# Side-chain substitutions in a minibinder against a CopG domain protein

A binder for this site must cover exposed aromatic and aliphatic side chains while accommodating the charges scattered among them. The target was a bacterial ribbon-helix-helix protein CopG domain-containing protein, and the binder was a helical protein of 80 residues.

Target sequence: MATSVKLDDNLKSRIQHLAEVRQRSAHWIMREAIRDYVEREEKRESFKQDALRAWEAYQENGLHLTLEEADDWLAKLEAGDNTELPECHV

Starting binder: MTLSEIIAELKRIHFSPEERDRLRRLKEIYGPDPRVTNVYIQQMVVDLEKMAKENGRELSKEDFIEAADIFHDQFEEILR

Modelled complex:
């Protein structure tokens, strides 16, 4: 089943010019643009859900890492010591 | 402070040049690692709530989502 999208003349011309510069079809350019946009928006939604979960958990019970605990763990990772994340506490 | 001002301050703290470099180094070593992202998210959540309360503000879900979108944009910029 095919999907079609109507483009205004200005955008269509810009796509065609870019396709010529990159030696690609206009269709390829459009498909890549759509794929990139969809992937970015999916990552944005995933991040939002992770952030909401962290927020709700903090609101319910105050569980978190202190700044020192988080910084210490990140420093270990930077040094190549792939340790487990410390336990959260109140 | 207004919500916008609080968010701007947290961006300055959590995405300082030093923190941006750290995020890039960690991505180079481990790739995109959700453990690292989640630690940053947690720290920003704690600070956002703390600063909102200090300024007499109660965060709505819509306020939090706005902040999260802005923080997401920072992560995307740094880690691309």
């Amino acid at each position: 089943m095919a999907t079609s999208v109507k483009l205004d003349d200005n955008l269509k011309s810009r796509i065609q010019h870019l396709a010529e510069v990159r030696q690609r079809s206009a269709h390829w350019i459009m498909r890549e643009a759509i794929r990139d946009y969809v992937e970015r928006e999916e990552k944005r939604e995933s991040f939002k859900q992770d952030a909401l979960r962290a927020w709700e958990a903090y609101q319910e019970n105050g569980l978190h890492l202190t700044l020192e605990e988080a910084d210490d763990w990140l420093a270990k990772l930077e040094a190549g010591d792939n340790t487990e994340l410390p336990e959260c506490h109140v | 402070m207004t919500l916008s001002e609080i968010i701007a301050e947290l961006k300055r703290i959590h995405f300082s040049p030093e923190e941006r470099d750290r995020l890039r180094r960690l991505k180079e070593i481990y790739g995109p690692d959700p453990r690292v992202t989640n630690v940053y998210i947690q720290q920003m959540v704690v600070d956002l709530e703390k600063m909102a309360k200090e300024n007499g503000r109660e965060l709505s879900k819509e306020d939090f989502i706005e902040a999260a979108d802005i923080f997401h944009d920072q992560f995307e910029e740094i880690l691309r």

Nothing here was measured: the complexes were predicted, and effects on binding were judged from their computed interfaces. Each step applied substitutions to the best design so far and was compared with it.

## V46A+D69F

In the binder, V46 lay against target Y58 and H64, and D69 formed a salt bridge with target R44. With V46A+D69F, the design was expected to bind about as well as before and was set aside. A46 reached only target H64, while F69 rested on target R44 and K48, perhaps offsetting the lost charge pair.

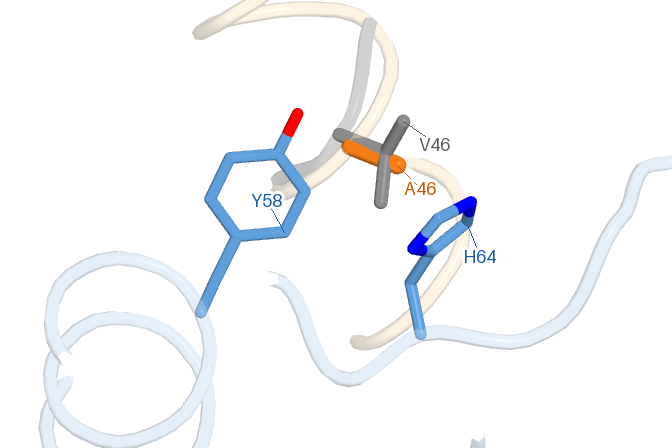
V46A beside target Y58 and H64, with the old side chain gray, the new one orange and target residues blue. Each close-up shows one of several predicted models, with close polar atoms joined by dashes; the text follows the consensus of the predictions, so the two can differ.

## R22F+D73N

R22F+D73N replaced an arginine paired with target D71 and E78 and an aspartate paired with target R44. Expected binding hardly changed, and the pair was not kept. F22 retained the arginine's packing on target L74 and E78, and N73 hydrogen-bonded to target R44, so these salt bridges appeared dispensable.

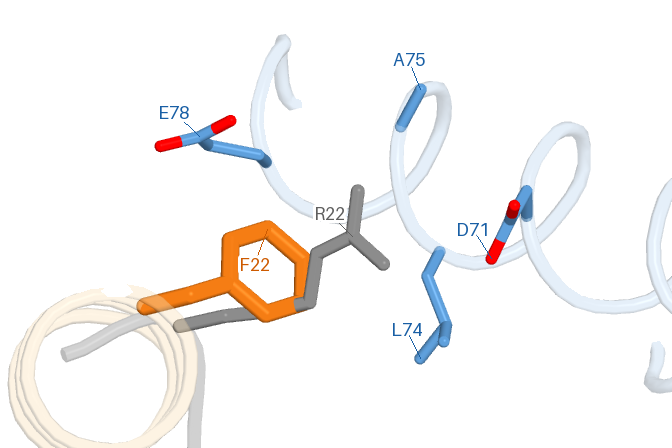
R22F with target D71, L74, A75 and E78.

## R25H+L26N+R80D

Binder R25 formed a salt bridge with target E78, L26 touched target L77 and E78, and R80 had no stable partner. R25H+L26N+R80D was expected to be a weaker binder. H25 and D80 made no lasting contact, and N26 lost target L77. Giving up both a charge pair and nonpolar packing on helix 2 probably contributed.

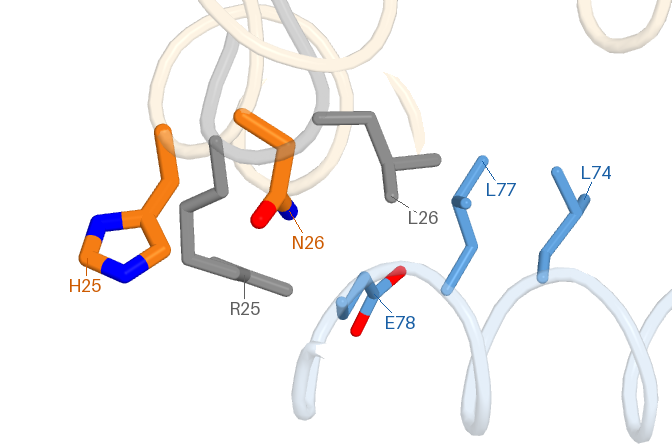
L26N and R25H near target L74, L77 and E78.

## R35M+S60N+R80M

R35M+S60N+R80M altered two peripheral loop residues and helix 3 residue R35, which lay on target W73 and hydrogen-bonded to target N82 and the T83 backbone. A weaker binder was predicted. M35 touched target L85 instead, while N60 and M80 only grazed the target. Methionine cannot donate arginine's hydrogen bonds, a plausible source of the loss.

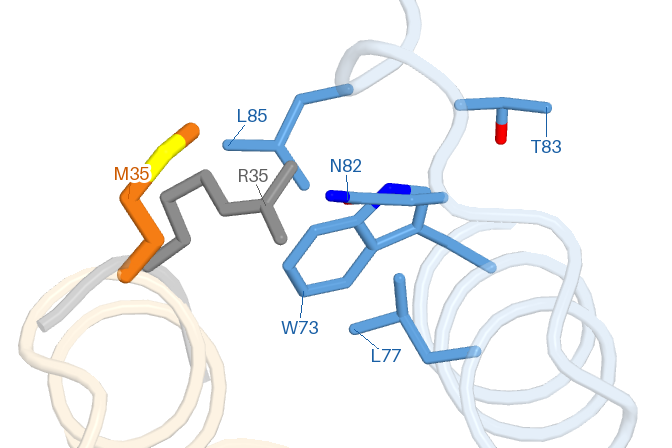
R35M among target W73, L77, N82, T83 and L85.

## E49K+F64M

Binder E49 hydrogen-bonded to target W55 and leaned on W55 and Y58, while F64 covered target A51, L52 and W55. E49K+F64M left predicted binding essentially level and was not adopted. K49 kept only target Y58, and M64 kept target L52 and W55. Binder V45 gained target A51, possibly compensating for the missing ring.

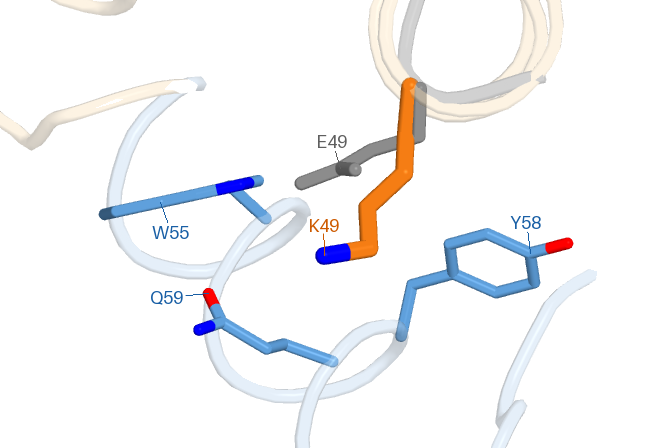
E49K with target W55, Y58 and Q59.

## L26E+V45I

L26E+V45I changed the leucine on target L77 and E78 and a helix 3 valine on target A54 and W55. The result was expected to be a much weaker binder. I45 kept its partners and added target Y58, but E26 lost target L77 and placed a negative charge beside target E78. Repulsion there was the likelier cause.

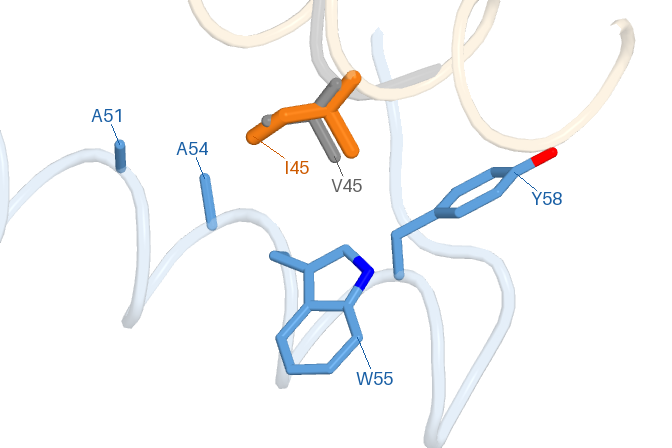
V45I against target A51, A54, W55 and Y58.

## Y30V+I65L

Binder Y30 touched target L77 and N82 and hydrogen-bonded to the L77 backbone, and I65 contacted target K48. Y30V+I65L was expected to be neither stronger nor weaker, and was left behind. V30 had no persistent contact, whereas L65 stayed on target K48. A new salt bridge from binder D69 to that lysine may have balanced the loss.

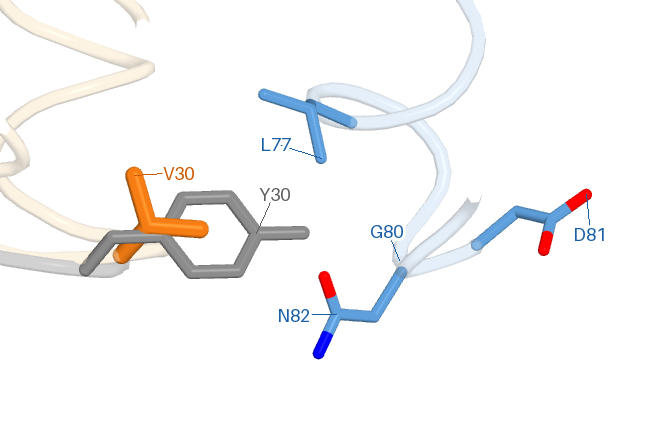
Y30V near target L77, G80, D81 and N82.

## Q43N+K50R

Q43N+K50R involved two helix 3 residues: Q43, which touched target A70 and hydrogen-bonded to the target L65 backbone, and K50, which had no regular partner. This variant was expected to be a stronger binder and became the best design so far. N43 and binder D47 now met target L67, while R50 remained unengaged. Covering that leucine may have helped, although other contacts were lost and neither substitution was tested alone.

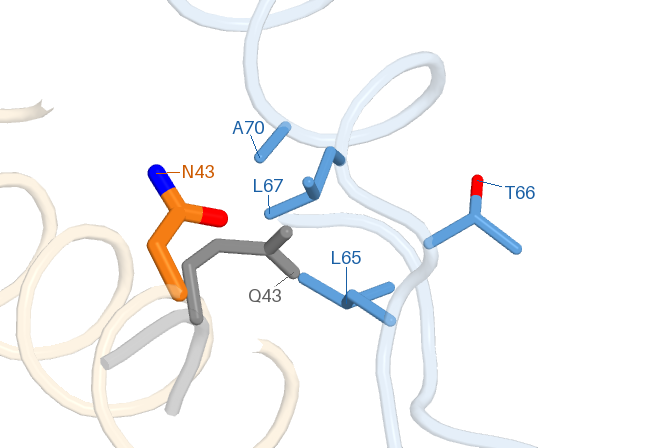
Q43N with target L65, T66, L67 and A70.

## I29R+F64W+D73Y

Binder I29 now only brushed target L77 and E78, F64 covered target A51, L52 and W55, and D73 paired with target R44. With I29R+F64W+D73Y, a weaker binder was expected. R29 reached target G80, Y73 hydrogen-bonded to target R44, and W64 bonded to the target A51 backbone but lost L52. Binder E49 also left target W55, suggesting that the larger ring might have disturbed this patch.

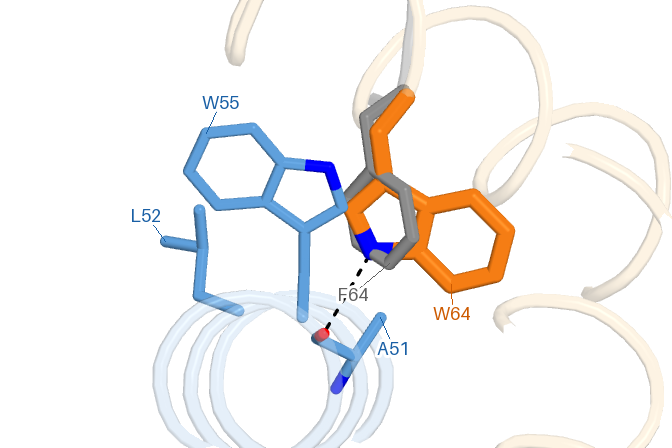
F64W beside target A51, L52 and W55.

## V39L+H72Y

V39L+H72Y enlarged a valine lying among target A70, W73, L74 and L85 and a histidine on target K43, R44 and F47. Predicted binding was comparable, so neither was retained. L39 lost target L85, while Y72 kept its partners and added a hydrogen bond to the target R40 backbone. The extra bulk apparently fitted without net benefit.

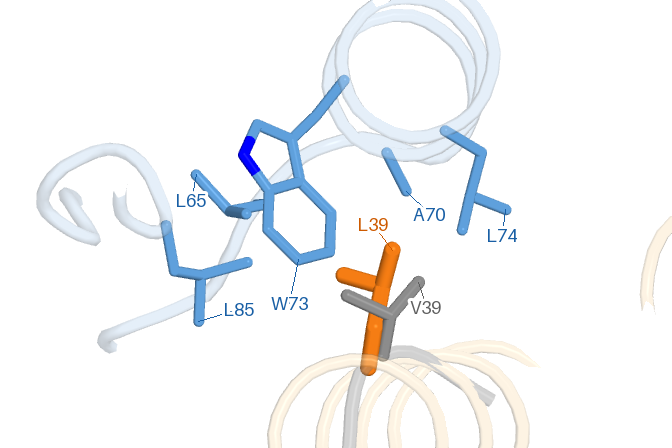
V39L among target L65, A70, W73, L74 and L85.

## Y30H+K61I+F64A

Binder Y30 sat at target L77 and N82, while K61 and F64 both contacted target L52 and W55. Y30H+K61I+F64A was expected to be a far weaker binder. H30 held target L77 but lost N82, I61 made only glancing contact, and A64 retained just target W55. Uncovering target L52 was one plausible cost.

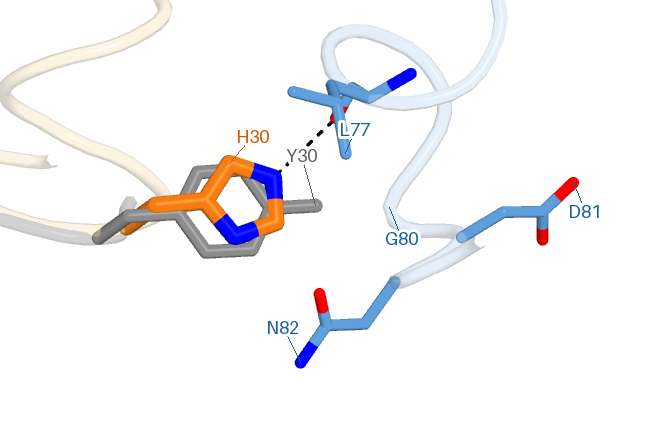
Y30H with target L77, G80, D81 and N82.

## Y30H+L59K

Y30H+L59K again replaced the tyrosine at target L77 and N82, this time alongside a loop leucine that skimmed target W55. Here too, a much weaker binder was predicted. H30 kept its hydrogen bond to the target L77 backbone, and K59 bonded to target Q59. The contacts did not explain so large a decline. Histidine was common to both steps, but the earlier tolerance of valine argued against a simple need for tyrosine.

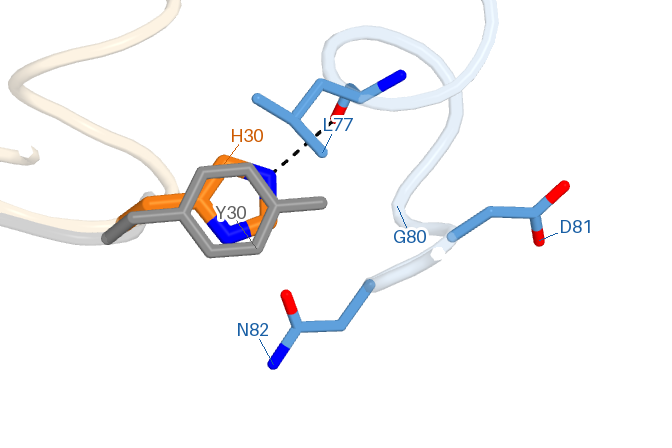
Y30H beside target L77 and loop residues G80, D81 and N82.

## E19R+Q42M+F64V

Binder E19 lay near the like-charged target D71, Q42 loosely approached target H64, L65 and their neighbours, and F64 covered target A51, L52 and W55. E19R+Q42M+F64V was expected to be a stronger binder and was carried forward as the best design so far. R19 formed a salt bridge with target D71, M42 settled on target H64 and L65, and V64 retained target L52 and W55. Turning repulsion into attraction and adding nonpolar packing were both plausible gains, but could not be separated.

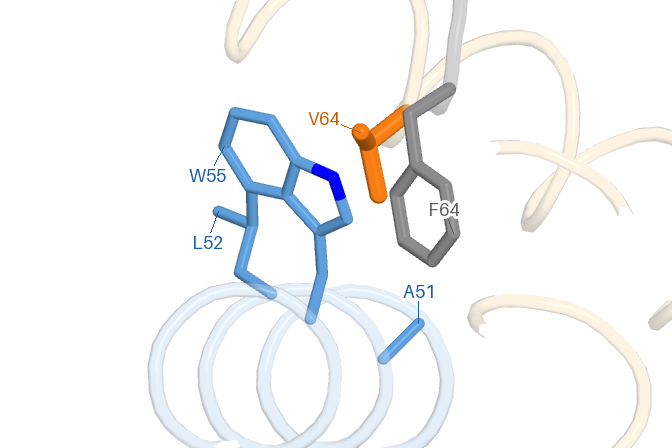
F64V with target A51, L52 and W55.

## R25P+R35S

R25P+R35S removed two arginines, the first paired with target E78 and the second lying on target W73 and L77 and bonded to N82. The design was expected to be a much weaker binder. P25 lost contact, and S35 touched target W73 and L85 without the hydrogen bond. Proline may also have strained helix 2.

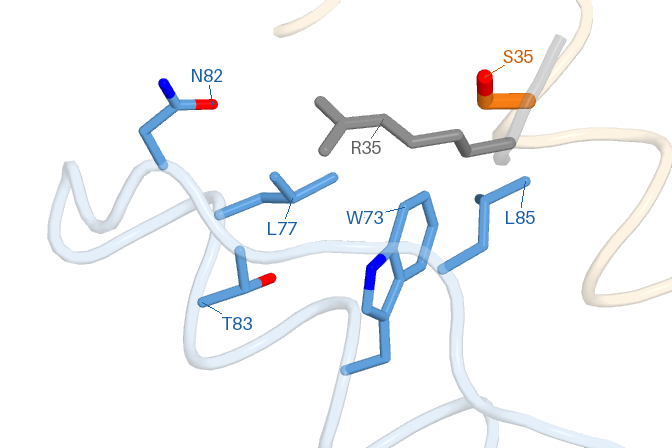
R35S near target W73, L77, N82, T83 and L85.

## R35K+R50K+V64A

Binder R35 engaged target W73, L77 and N82, R50 by now hydrogen-bonded to target Y58 and H64, and V64 touched target L52 and W55. R35K+R50K+V64A yielded what was expected to be a weaker binder. Both lysines made only marginal contact, and A64 lost target L52. Positive charge alone seemed unable to reproduce the contacts of arginine's flat guanidinium group, though the alanine may have shared the blame.

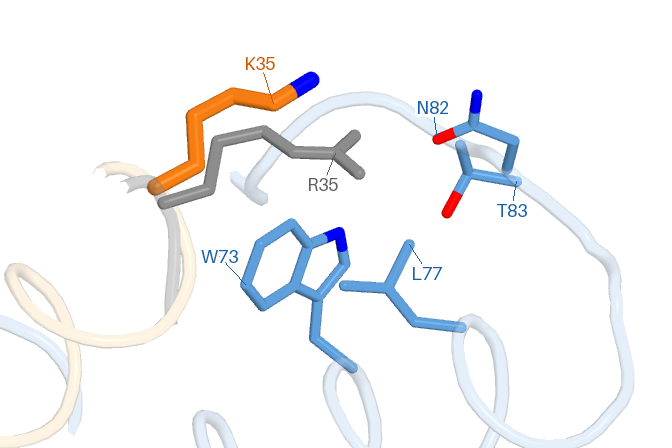
R35K with target W73, L77, N82 and T83.

## R25Q+L26Q+D69Y

R25Q+L26Q+D69Y replaced the arginine paired with target E78, the leucine on target L74, L77 and E78, and an aspartate paired with target R44. A far weaker binder was expected. Q25 scarcely reached target E78, and Q26 bonded to the target L74 backbone but lost its packing on both leucines. Y69 lay on target R44 and K48, as the tolerated phenylalanine had, which pointed toward helix 2 as the problem.

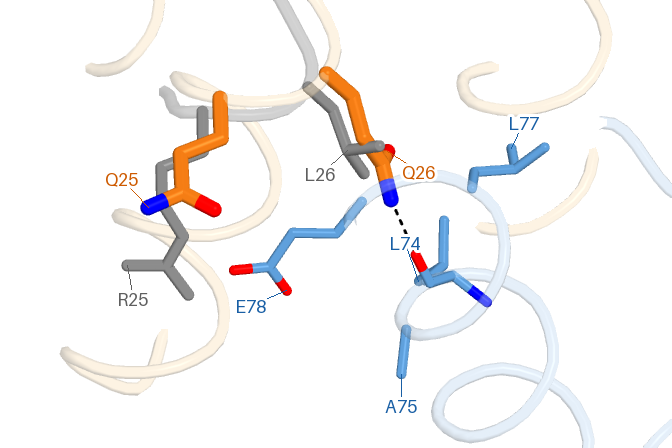
L26Q and R25Q beside target L74, A75, L77 and E78.

## L26D+E49D

Binder L26 spanned target L74, L77 and E78, while E49 bonded to target W55 and touched Y58. After L26D+E49D, the design was expected to be a much weaker binder. D49 kept both partners and added a hydrogen bond to target Q59. D26, however, lost its packing and faced target E78 with a like charge, making it the probable cause.

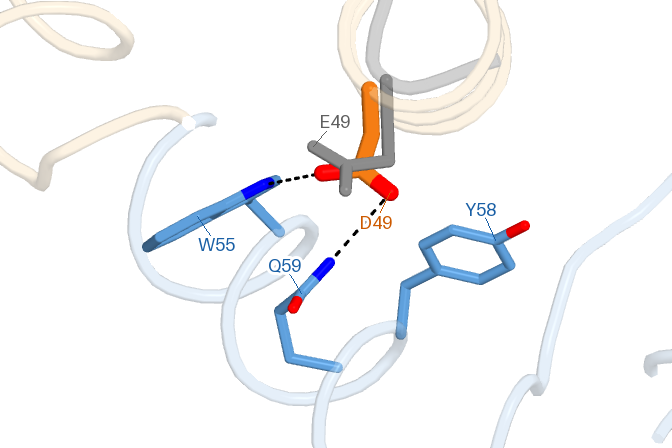
E49D with target W55, Y58 and Q59.

## R50Q+D73S

R50Q+D73S exchanged the arginine bonded to target Y58 and H64 and the aspartate paired with target R44. No appreciable change in binding was predicted, and the pair was not taken forward. Q50 kept the bond to target Y58, while S73 made no consistent contact. Neither original charge seemed essential, perhaps in part because binder D69 still paired with target R44.

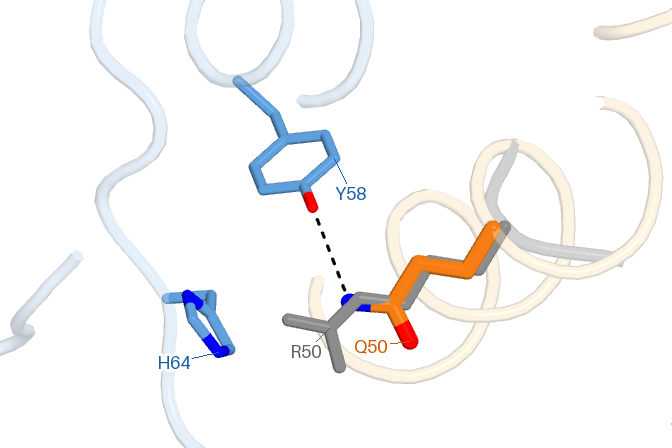
R50Q near target Y58 and H64.

## R25I+M42I+E49M

Binder R25 paired with target E78, M42 rested on target H64 and L65, and E49 bonded to target W55. R25I+M42I+E49M was expected to be a far weaker binder. I25 still touched target E78, I42 added target C88, and M49 spread across target W55, Y58 and Q59, but the salt bridge and hydrogen bond were gone. Since E49K had lost that hydrogen bond without evident harm, the salt bridge was the stronger suspect.

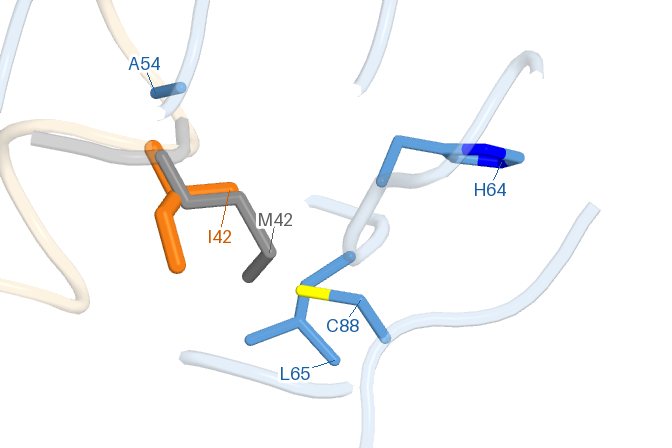
M42I among target A54, H64, L65 and C88.

## The resulting design and its interface

The best design overall combined Q43N+K50R with E19R+Q42M+F64V. Its interface was predicted with confidence, and it was expected to be a much stronger binder than the starting design.

Final binder: MTLSEIIAELKRIHFSPERRDRLRRLKEIYGPDPRVTNVYIMNMVVDLERMAKENGRELSKEDVIEAADIFHDQFEEILR

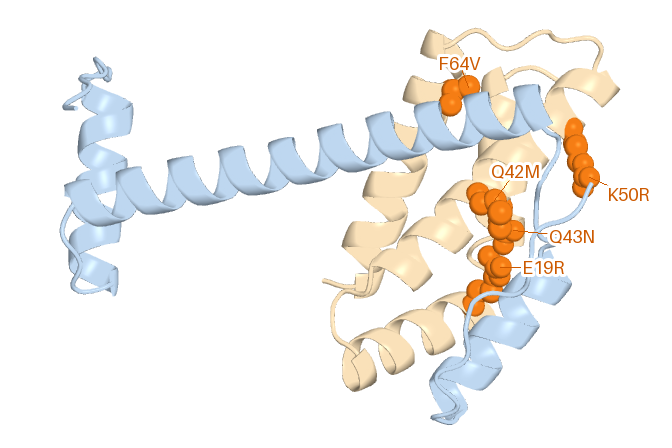
The final complex, with the target pale blue, the binder pale orange and side chains that differ from the start as orange spheres.

The predictions favored a binder that met target L74 and L77 with nonpolar surface and the neighbouring D71 and E78 with positive charge. This meant leucine at binder position 26 and arginine at 19 and 25, with R35 lying across target W73 and bonding to N82. Every variant that replaced R25, L26 or R35 was predicted to be weaker, although each carried other substitutions.

Elsewhere, the favored design placed M42 and N43 against target H64 to L67, and V45 and V64 on the patch around target L52 and W55. Valine or methionine could serve at binder position 64, whereas alanine and tryptophan appeared only in designs predicted to be weaker. Binder T37, I41 and F71 covered target F47 but were never varied, and the charges at binder positions 22, 50, 69 and 73 appeared replaceable. The predictions argued most clearly against polar or acidic residues at binder position 26 and loss of the arginine at 25, and more tentatively against histidine at 30.